# Nanobody variants against a Knr4/Smi1-like domain-containing protein

Target, a Knr4/Smi1-like domain-containing protein: MELTNDLYQLLKETNGIEGEYGDFIWSASKIKTENMNMRNIADFKDLYMPFDCLLFFADGGDGDLFGYSILNGIVQRDDIYVWNHENDSRTWVAPSLEIFMEWWKSGKITI

Starting nanobody (the binder), numbered sequentially along the chain: EVQLVESGGGLVQAGGSLRLSCVASGIGASLGFMAWYRQPPGNERDWVATIVRKGTSYADSVKGRFTVSRDNAKNTLYLQMNSLEPEDTATYYCWDFARRIWGQGTLVTVSS

Structure prediction before any mutation:
Amino acid sequence: MELTNDLYQLLKETNGIEGEYGDFIWSASKIKTENMNMRNIADFKDLYMPFDCLLFFADGGDGDLFGYSILNGIVQRDDIYVWNHENDSRTWVAPSLEIFMEWWKSGKITI
Amino acid sequence: EVQLVESGGGLVQAGGSLRLSCVASGIGASLGFMAWYRQPPGNERDWVATIVRKGTSYADSVKGRFTVSRDNAKNTLYLQMNSLEPEDTATYYCWDFARRIWGQGTLVTVSS
């Protein structure tokens, strides 16, 4: 599973970013572990559509997760989506990691 | 700070029933995205049941025997366990997916 260049560089510098209620941007090891867990998860049996379309890397703090879209098995776009745990929606939130982090800090992204 | 406290465990004969409770306390406590897990003696923690806004889900081994529910007014998650088998012996934990916290667990022992 391949990280975007922007995320890869961020993780080389900080290896994750903490938020108010725990990790916000996950470390590289946590990204691997959490995505493996979400793809193999029996815990959500019949509750959600498969997560093969997303590479999760960040936690909104309320159970919602942020991720890149996966097309044909790889991340091909810089756009960031949010998975909503309440209704299983997968909605666009930002055009890039840099802009995502700016909008999150300023409160422009609501979830 | 949100805390989860399980209760209701104990010794029960095979074929019996038991209801576990998980009380959530603290500012921001919510039961919208919760699960029950169990850890048999000497084994890994296994998933039992999940409850979310849109529905519930159960492990095959407990389906039809266990029911998860919640009472939002009391901030309490329940696990009703019927037709208990010795293989259900475990420490039972509630899990909050949103806050990524565990309760301390409650022991259920099912005797044959």

Nothing here has been assayed, and all structures and effects on binding are model predictions.

## 1. Phe33Asn, Val52Leu and Thr56Ile

Following Phe33Asn, Val52Leu and Thr56Ile, the target is predicted to be bound far worse than by the incumbent, the best design so far (here the starting nanobody). Binder Phe33, in CDR1, rests against target Phe44, Gly63, Trp83 and His85. In CDR2, Val52 lies against target Leu47 and Thr56 grazes it. The variant has no reliable placement on the target. Trading an aromatic ring for a small polar amide plausibly gives up useful surface, but the swaps cannot be judged separately.

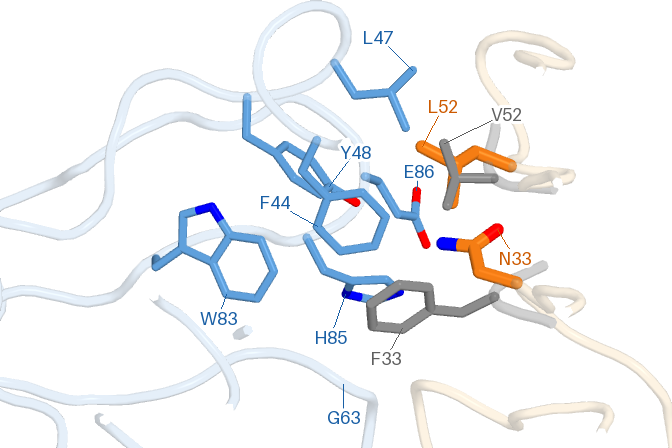
Phe33Asn and Val52Leu near target Phe44, Leu47, Trp83 and His85, with old side chains in gray, new ones in orange and target residues in blue. Only one of the repeated predictions is pictured each time, with dashes for its possible hydrogen bonds; the description keeps to bonds found in a majority of the models.

## 2. Ser57Phe

The takeaway for Ser57Phe is that predicted binding deteriorates sharply. Binder Ser57, in CDR2, hydrogen-bonds to the backbone of target Lys45 and touches Leu47. With phenylalanine there, the model finds no convincing complex. A residue this close to the target backbone probably has little room for a ring.

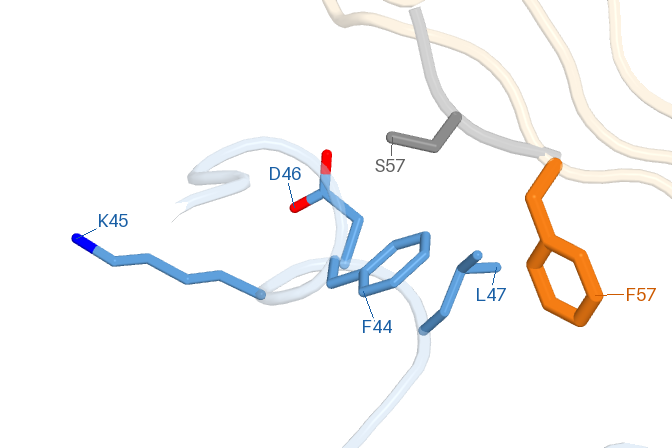
Ser57Phe beside target Phe44, Lys45, Asp46 and Leu47.

## 3. Ser57Ile

The Ser57Ile variant is expected to bind much less tightly than the incumbent. Isoleucine might seem a natural partner for target Leu47, yet the docking again becomes uncertain. It lacks the serine hydroxyl and branches close to the backbone, so either lost hydrogen bonding or crowding could be responsible.

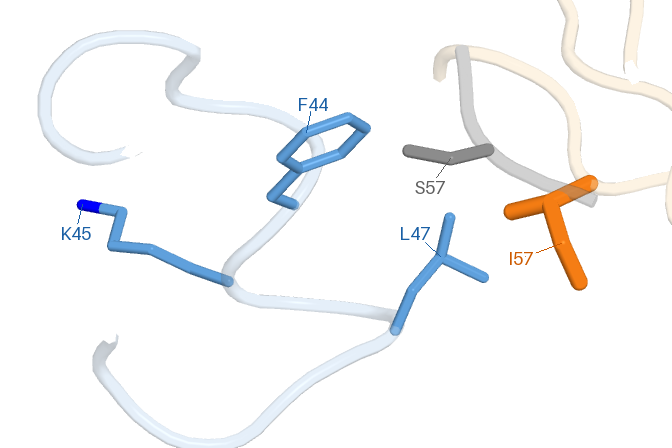
Ser57Ile beside target Phe44, Lys45 and Leu47.

## 4. Thr50Tyr

With Thr50Tyr, the binder is predicted to engage the target far less readily. Binder Thr50, in CDR2, hydrogen-bonds to the backbone of target Asp43 and nestles against Phe44 and Leu47, all helical residues. The variant yields no dependable binding mode. Tyrosine keeps a hydroxyl but carries it on a long, rigid side chain that likely does not fit against the helix.

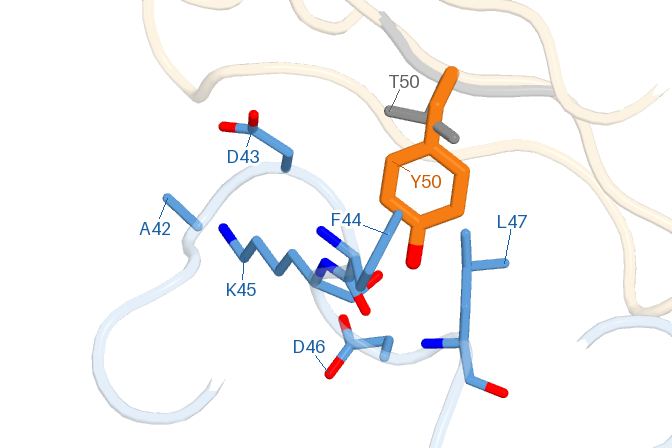
Thr50Tyr, laid onto the incumbent's pose, with target Asp43, Phe44 and Leu47.

## 5. Val52Trp

After Val52Trp, modelled binding is far worse than the incumbent's. Binder Val52 makes a compact hydrophobic contact with target Leu47, whereas the tryptophan variant cannot be placed with confidence. Both side chains are hydrophobic, which suggests that the indole's size and shape are the problem.

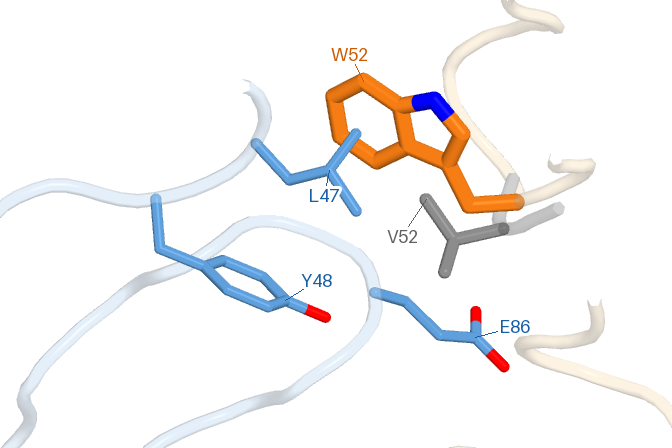
Val52Trp near target Leu47, Tyr48 and Glu86.

## 6. Arg53Lys

For Arg53Lys, the forecast is a steep deterioration in binding. Binder Arg53, in CDR2, lies against Glu86 in a target loop, and the lysine variant has no trustworthy docked structure. The swap preserves the positive charge, and the contacts do not explain so large an effect.

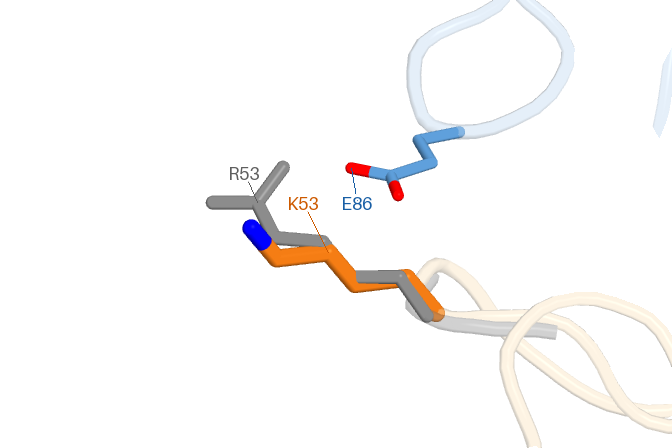
Arg53Lys next to target Glu86.

## 7. Thr50Pro, Gly55Ala and Ser57Arg

The variant with Thr50Pro, Gly55Ala and Ser57Arg is predicted to bind much less tightly than the incumbent. All these CDR2 positions border target Leu47, Gly55 only lightly, and no clear complex emerges. Proline removes the Thr50 hydroxyl and constrains the backbone, alanine limits the flexibility that glycine allows, and arginine adds bulk. Any of these could disturb the fit.

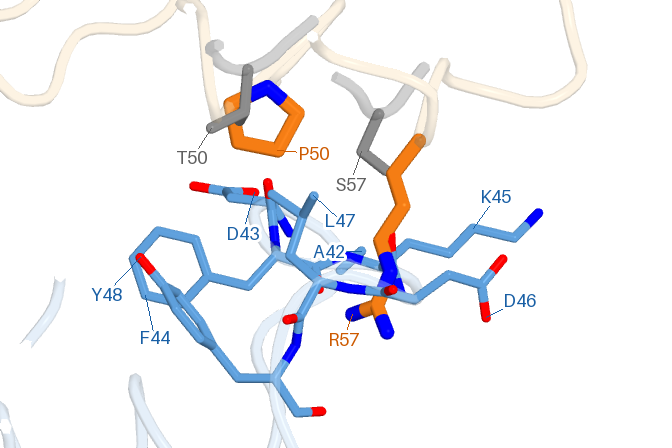
Ser57Arg and Thr50Pro, laid onto the incumbent's pose, with target Asp43, Phe44, Lys45 and Leu47.

## 8. Ser57Arg

Given Ser57Arg alone, the binder is expected to bind far less readily. The serine's contacts with target Lys45 and Leu47 give way to an unresolved pose, so this swap would have been enough to undermine the previous variant. Charged, aliphatic and aromatic replacements have now all fared badly here, and what they share is being larger than serine.

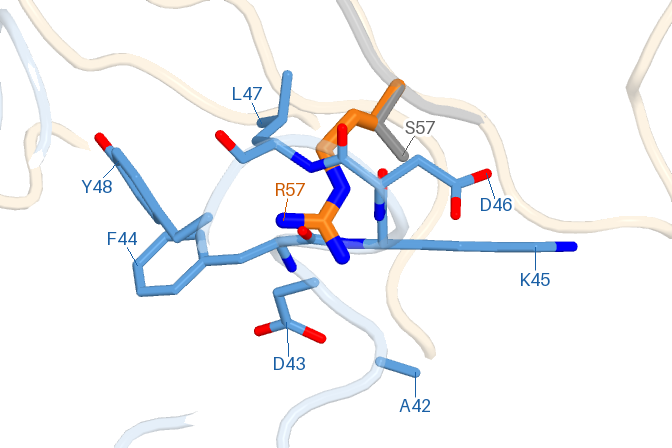
Ser57Arg, laid onto the incumbent's pose, with target Lys45, Asp46 and Leu47.

## 9. Lys54Asn, Phe97Ile and Ala98Val

Following Lys54Asn, Phe97Ile and Ala98Val, the target is predicted to be held far more weakly than by the incumbent. Binder Lys54, in CDR2, hydrogen-bonds to the backbone of target Leu47. In CDR3, Phe97 meets target Phe44 and Ala98 sits against Asp62. The model cannot settle on an arrangement for the variant. A shorter reach at position 54, the missing ring at 97 and extra bulk at 98 are all possible causes.

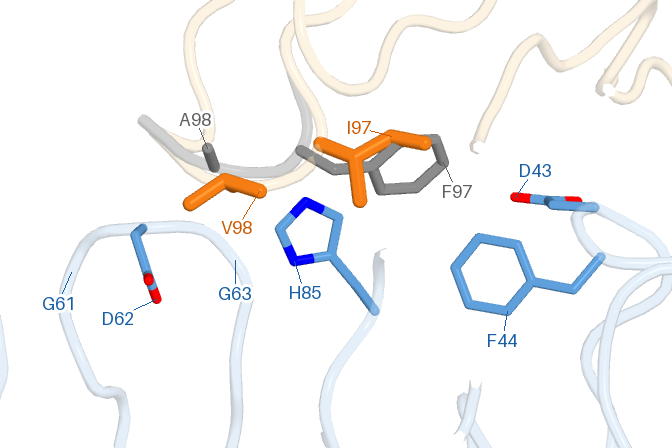
Ala98Val and Phe97Ile, laid onto the incumbent's pose, with target Asp43, Phe44 and Asp62.

## 10. Phe33Tyr, Ala98Asn and Arg100Ile

The upshot of Phe33Tyr, Ala98Asn and Arg100Ile is that computed binding falls off heavily. Binder Arg100, in CDR3, forms salt bridges with target Glu34 and Asp59, which isoleucine cannot do. The other swaps add polar bulk near target His85 and Asp62. With no credible pose and no separate tests, the blame cannot be apportioned.

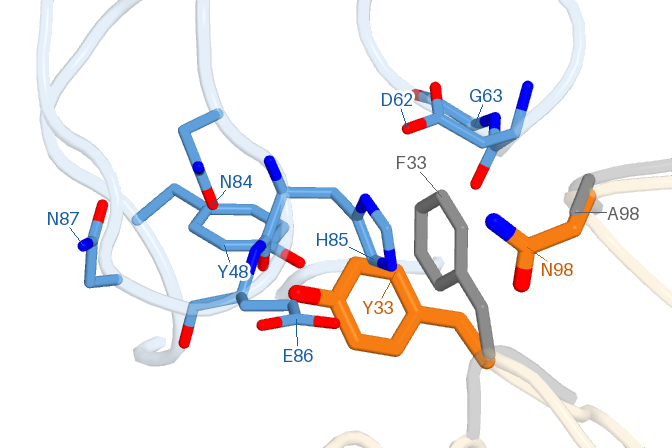
Phe33Tyr and Ala98Asn, laid onto the incumbent's pose, with target Asp62, Gly63 and His85.

## 11. Gly55Gln, Thr56Ile and Phe97Leu

The variant carrying Gly55Gln, Thr56Ile and Phe97Leu is expected to bind much less tightly than the incumbent. Binder Gly55 and Thr56 only brush target Leu47, while Phe97 rests on Phe44. The variant's placement is unreliable. It is another design without a ring at position 97, which hints that the ring matters, although the CDR2 swaps could equally be at fault.

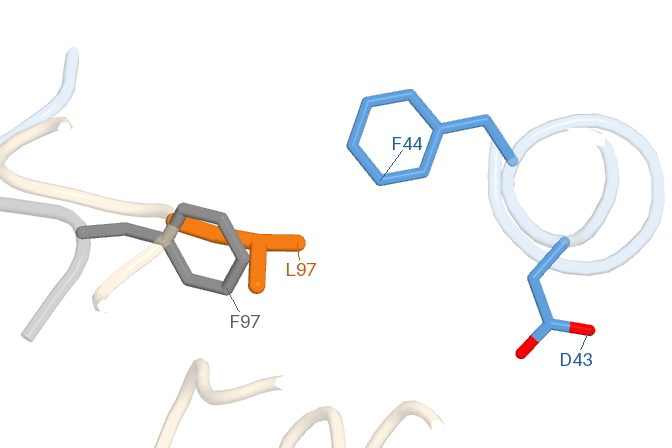
Phe97Leu beside target Asp43 and Phe44.

## 12. Phe97Tyr

With Phe97Tyr, the binder is predicted to engage the target far more readily. Tyr97 keeps the ring against target Phe44, and it also touches Asp43 and hydrogen-bonds to it. The added hydroxyl appears to give that acidic residue a partner without sacrificing aromatic contact. Binder Thr50 loses its hydrogen bond to the Asp43 backbone, so that bond seems dispensable. This variant becomes the incumbent.

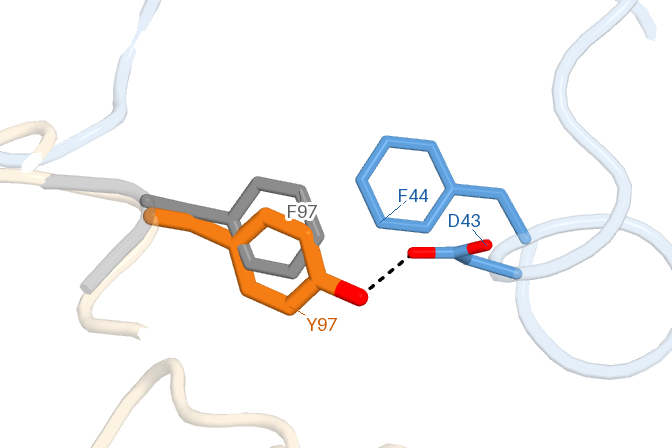
Phe97Tyr beside target Asp43 and Phe44.

## 13. Arg100Lys

After Arg100Lys, modelled binding is better than the incumbent's. Binder Arg100 pairs with target Glu34 and Asp59 but also comes close to the positively charged Lys30. Lys100 keeps the salt bridge to Asp59, in a target strand, and drops both the Glu34 pairing and the approach to Lys30. Elsewhere, binder Lys54 gains contact with target Tyr48. Relief of repulsion may outweigh the lost salt bridge. Lys100 is carried forward alongside Tyr97.

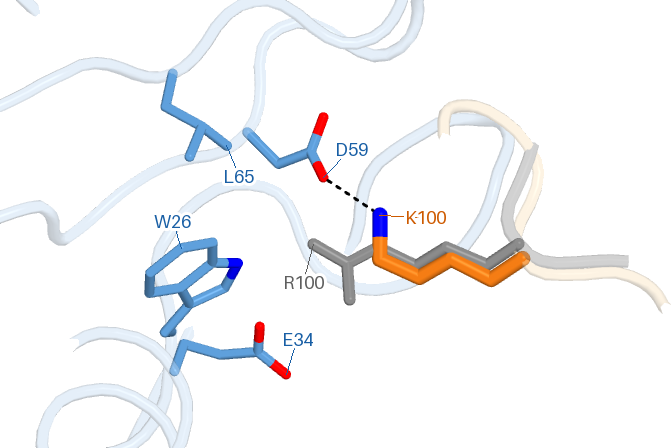
Arg100Lys with target Trp26, Glu34, Asp59 and Leu65.

## 14. Phe33Ser, Thr50Lys and Ser57Gln

For Phe33Ser, Thr50Lys and Ser57Gln together, predicted binding deteriorates severely. In the incumbent, binder Phe33 covers target Phe44, Gly63 and His85, while Thr50 and Ser57 flank Leu47. Ser57 no longer shows its hydrogen bond to target Lys45. The variant, which has no well-defined pose, removes the ring and puts long polar side chains beside a hydrophobic residue. Each change looks unfavorable, but none is isolated.

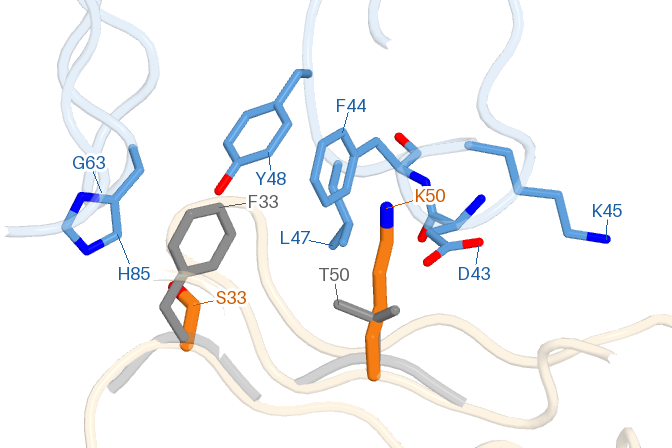
Phe33Ser and Thr50Lys, laid onto the incumbent's pose, with target Phe44, Leu47, Gly63 and His85.

## 15. Arg99Lys

The Arg99Lys variant is expected to bind about as well as the incumbent. Binder Arg99, in CDR3, has no consistent contact with the target, whereas lysine reaches target Tyr21. The charge is unchanged, and the new contact seems too peripheral to matter. The swap is not kept from this trial.

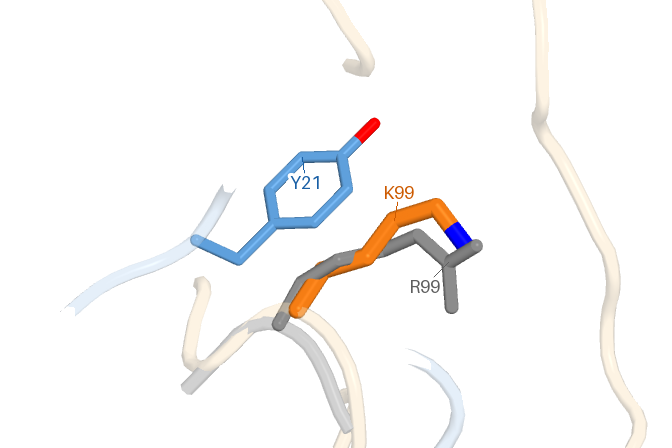
Arg99Lys next to target Tyr21.

## 16. Gly55Asn, Ser57Thr and Tyr58Trp

Given Gly55Asn, Ser57Thr and Tyr58Trp, the binder is predicted to bind far less readily. In CDR2, Gly55 skims target Leu47, Ser57 leans on it and Tyr58 makes no lasting target contact. All three grow, and the model loses confidence in the complex. The result fits a tight space at position 57, but it does not show that threonine alone is too large.

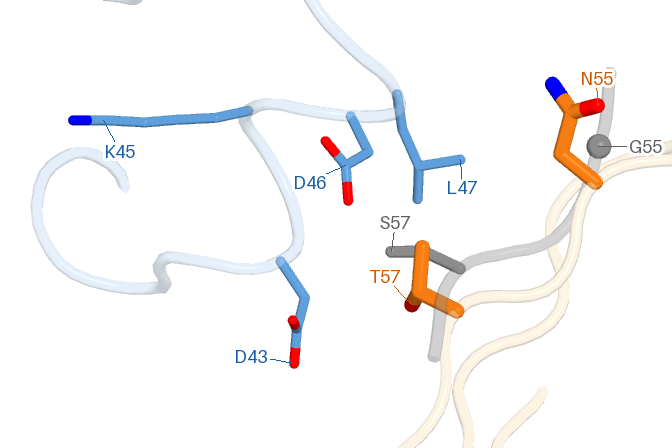
Ser57Thr and Gly55Asn near target Lys45, Asp46 and Leu47.

## 17. Arg53Lys, Ser57Ala and Arg99Lys

Following Arg53Lys, Ser57Ala and Arg99Lys, the target is predicted to be bound better than by the incumbent. Binder Lys53 keeps the arginine's contact with target Glu86 and adds a salt bridge to it. Ala57 still touches target Leu47, which suggests that small size matters more here than a hydroxyl. Lys99, like the arginine, has no persistent contact.

The salt bridge is a tempting explanation, but Arg53Lys alone fared far worse in the starting design, so its effect apparently depends on the surrounding sequence. Arg99Lys alone was neutral, and Ser57Ala has no separate test. The credit belongs to the combination, and all three swaps enter the incumbent.

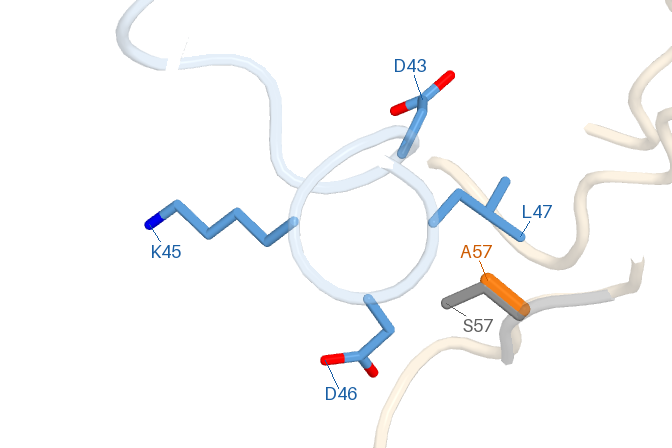
Ser57Ala beside target Asp43, Lys45, Asp46 and Leu47.

## 18. Val52Thr

The takeaway for Val52Thr is that computed binding holds steady. Binder Val52 sits firmly against target Leu47, while threonine only brushes Leu47 and Tyr48. Binder Lys54 also loses its hydrogen bond to the Leu47 backbone. These losses carry no evident cost, perhaps because threonine preserves valine's compact, branched shape, as tryptophan did not. The incumbent keeps Val52.

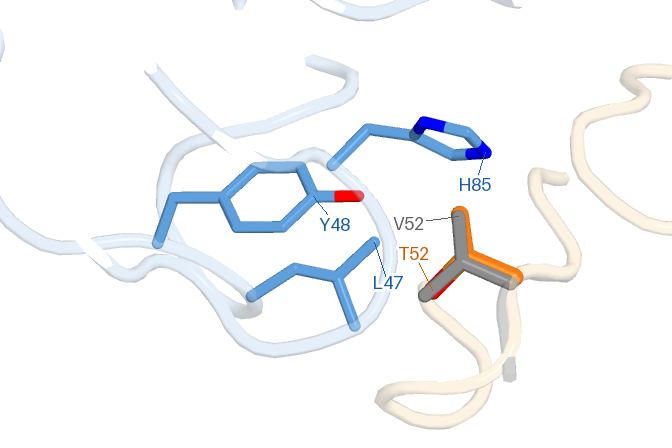
Val52Thr near target Leu47, Tyr48 and His85.

## 19. Gly55Val

The Gly55Val variant is expected to bind less tightly than the incumbent. Valine turns the glycine's glancing contact with target Leu47 into a full one, but its neighbors pay for it. Binder Val52 shifts from Leu47 to target His85, and Lys54 loses both its hydrogen bond to the Leu47 backbone and its contact with Tyr48. The added side chain probably pushes CDR2 out of its preferred fit. Gly55 stays.

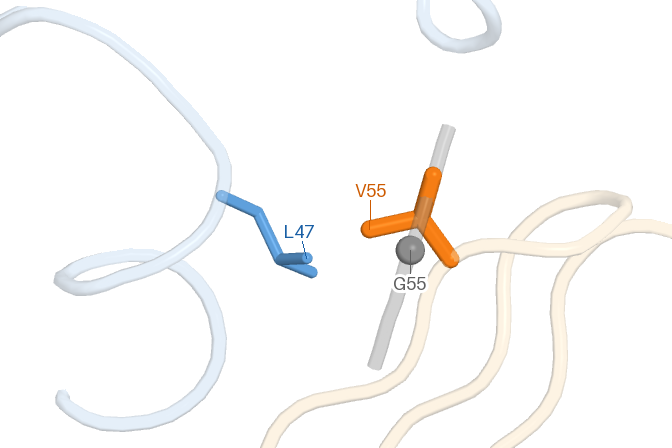
Gly55Val next to target Leu47.

## The best design and what the target wants

The best design overall comes from trial 17. It carries Arg53Lys, Ser57Ala, Phe97Tyr, Arg99Lys and Arg100Lys, has a confidently modelled interface, and is predicted to bind far better than the starting nanobody.

Its sequence is: EVQLVESGGGLVQAGGSLRLSCVASGIGASLGFMAWYRQPPGNERDWVATIVKKGTAYADSVKGRFTVSRDNAKNTLYLQMNSLEPEDTATYYCWDYAKKIWGQGTLVTVSS

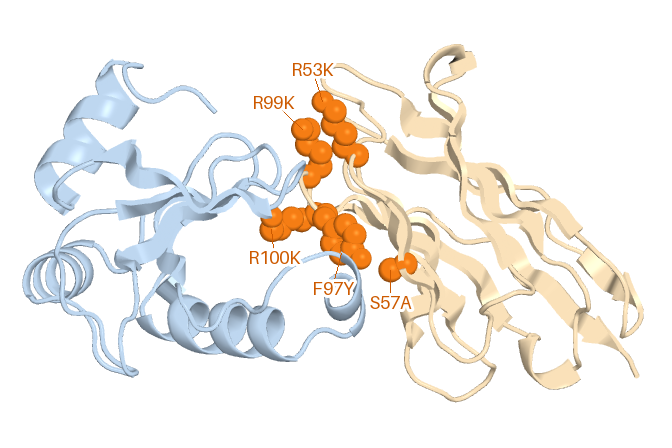
The whole final complex, with the target in pale blue, the binder in pale orange and side chains that differ from the start as orange spheres.

The predictions favor aromatic rings around target Phe44. Binder Phe33 spans Phe44, Gly63 and His85, and Tyr97 combines ring contact with a hydrogen bond to Asp43, the largest gain seen. Framework residues Tyr37 and Trp47 of the binder also meet Asp43, though neither was varied.

Around target Leu47, the models prefer compact CDR2 residues: Thr50, valine or threonine at 52, Gly55, and alanine or serine at 57. Binder Lys54 reaches the Leu47 backbone, Tyr48 and Asn87, while the small Ala98 fits against target Asp62.

Positive charges are favored where they meet target acids. Binder Lys53 pairs with Glu86, framework Lys63 with Asp46, and Lys100 with Asp59 while staying clear of target Lys30. Lysine at 53 is supported only in the final combination, and position 99 accepts either arginine or lysine.

Above all, the predictions argue against added bulk at binder positions 50, 52, 55 and 57, even when it is hydrophobic. Removing the rings at 33 or 97, or the charge at 100, also looks unwise, although that evidence comes only from combined swaps.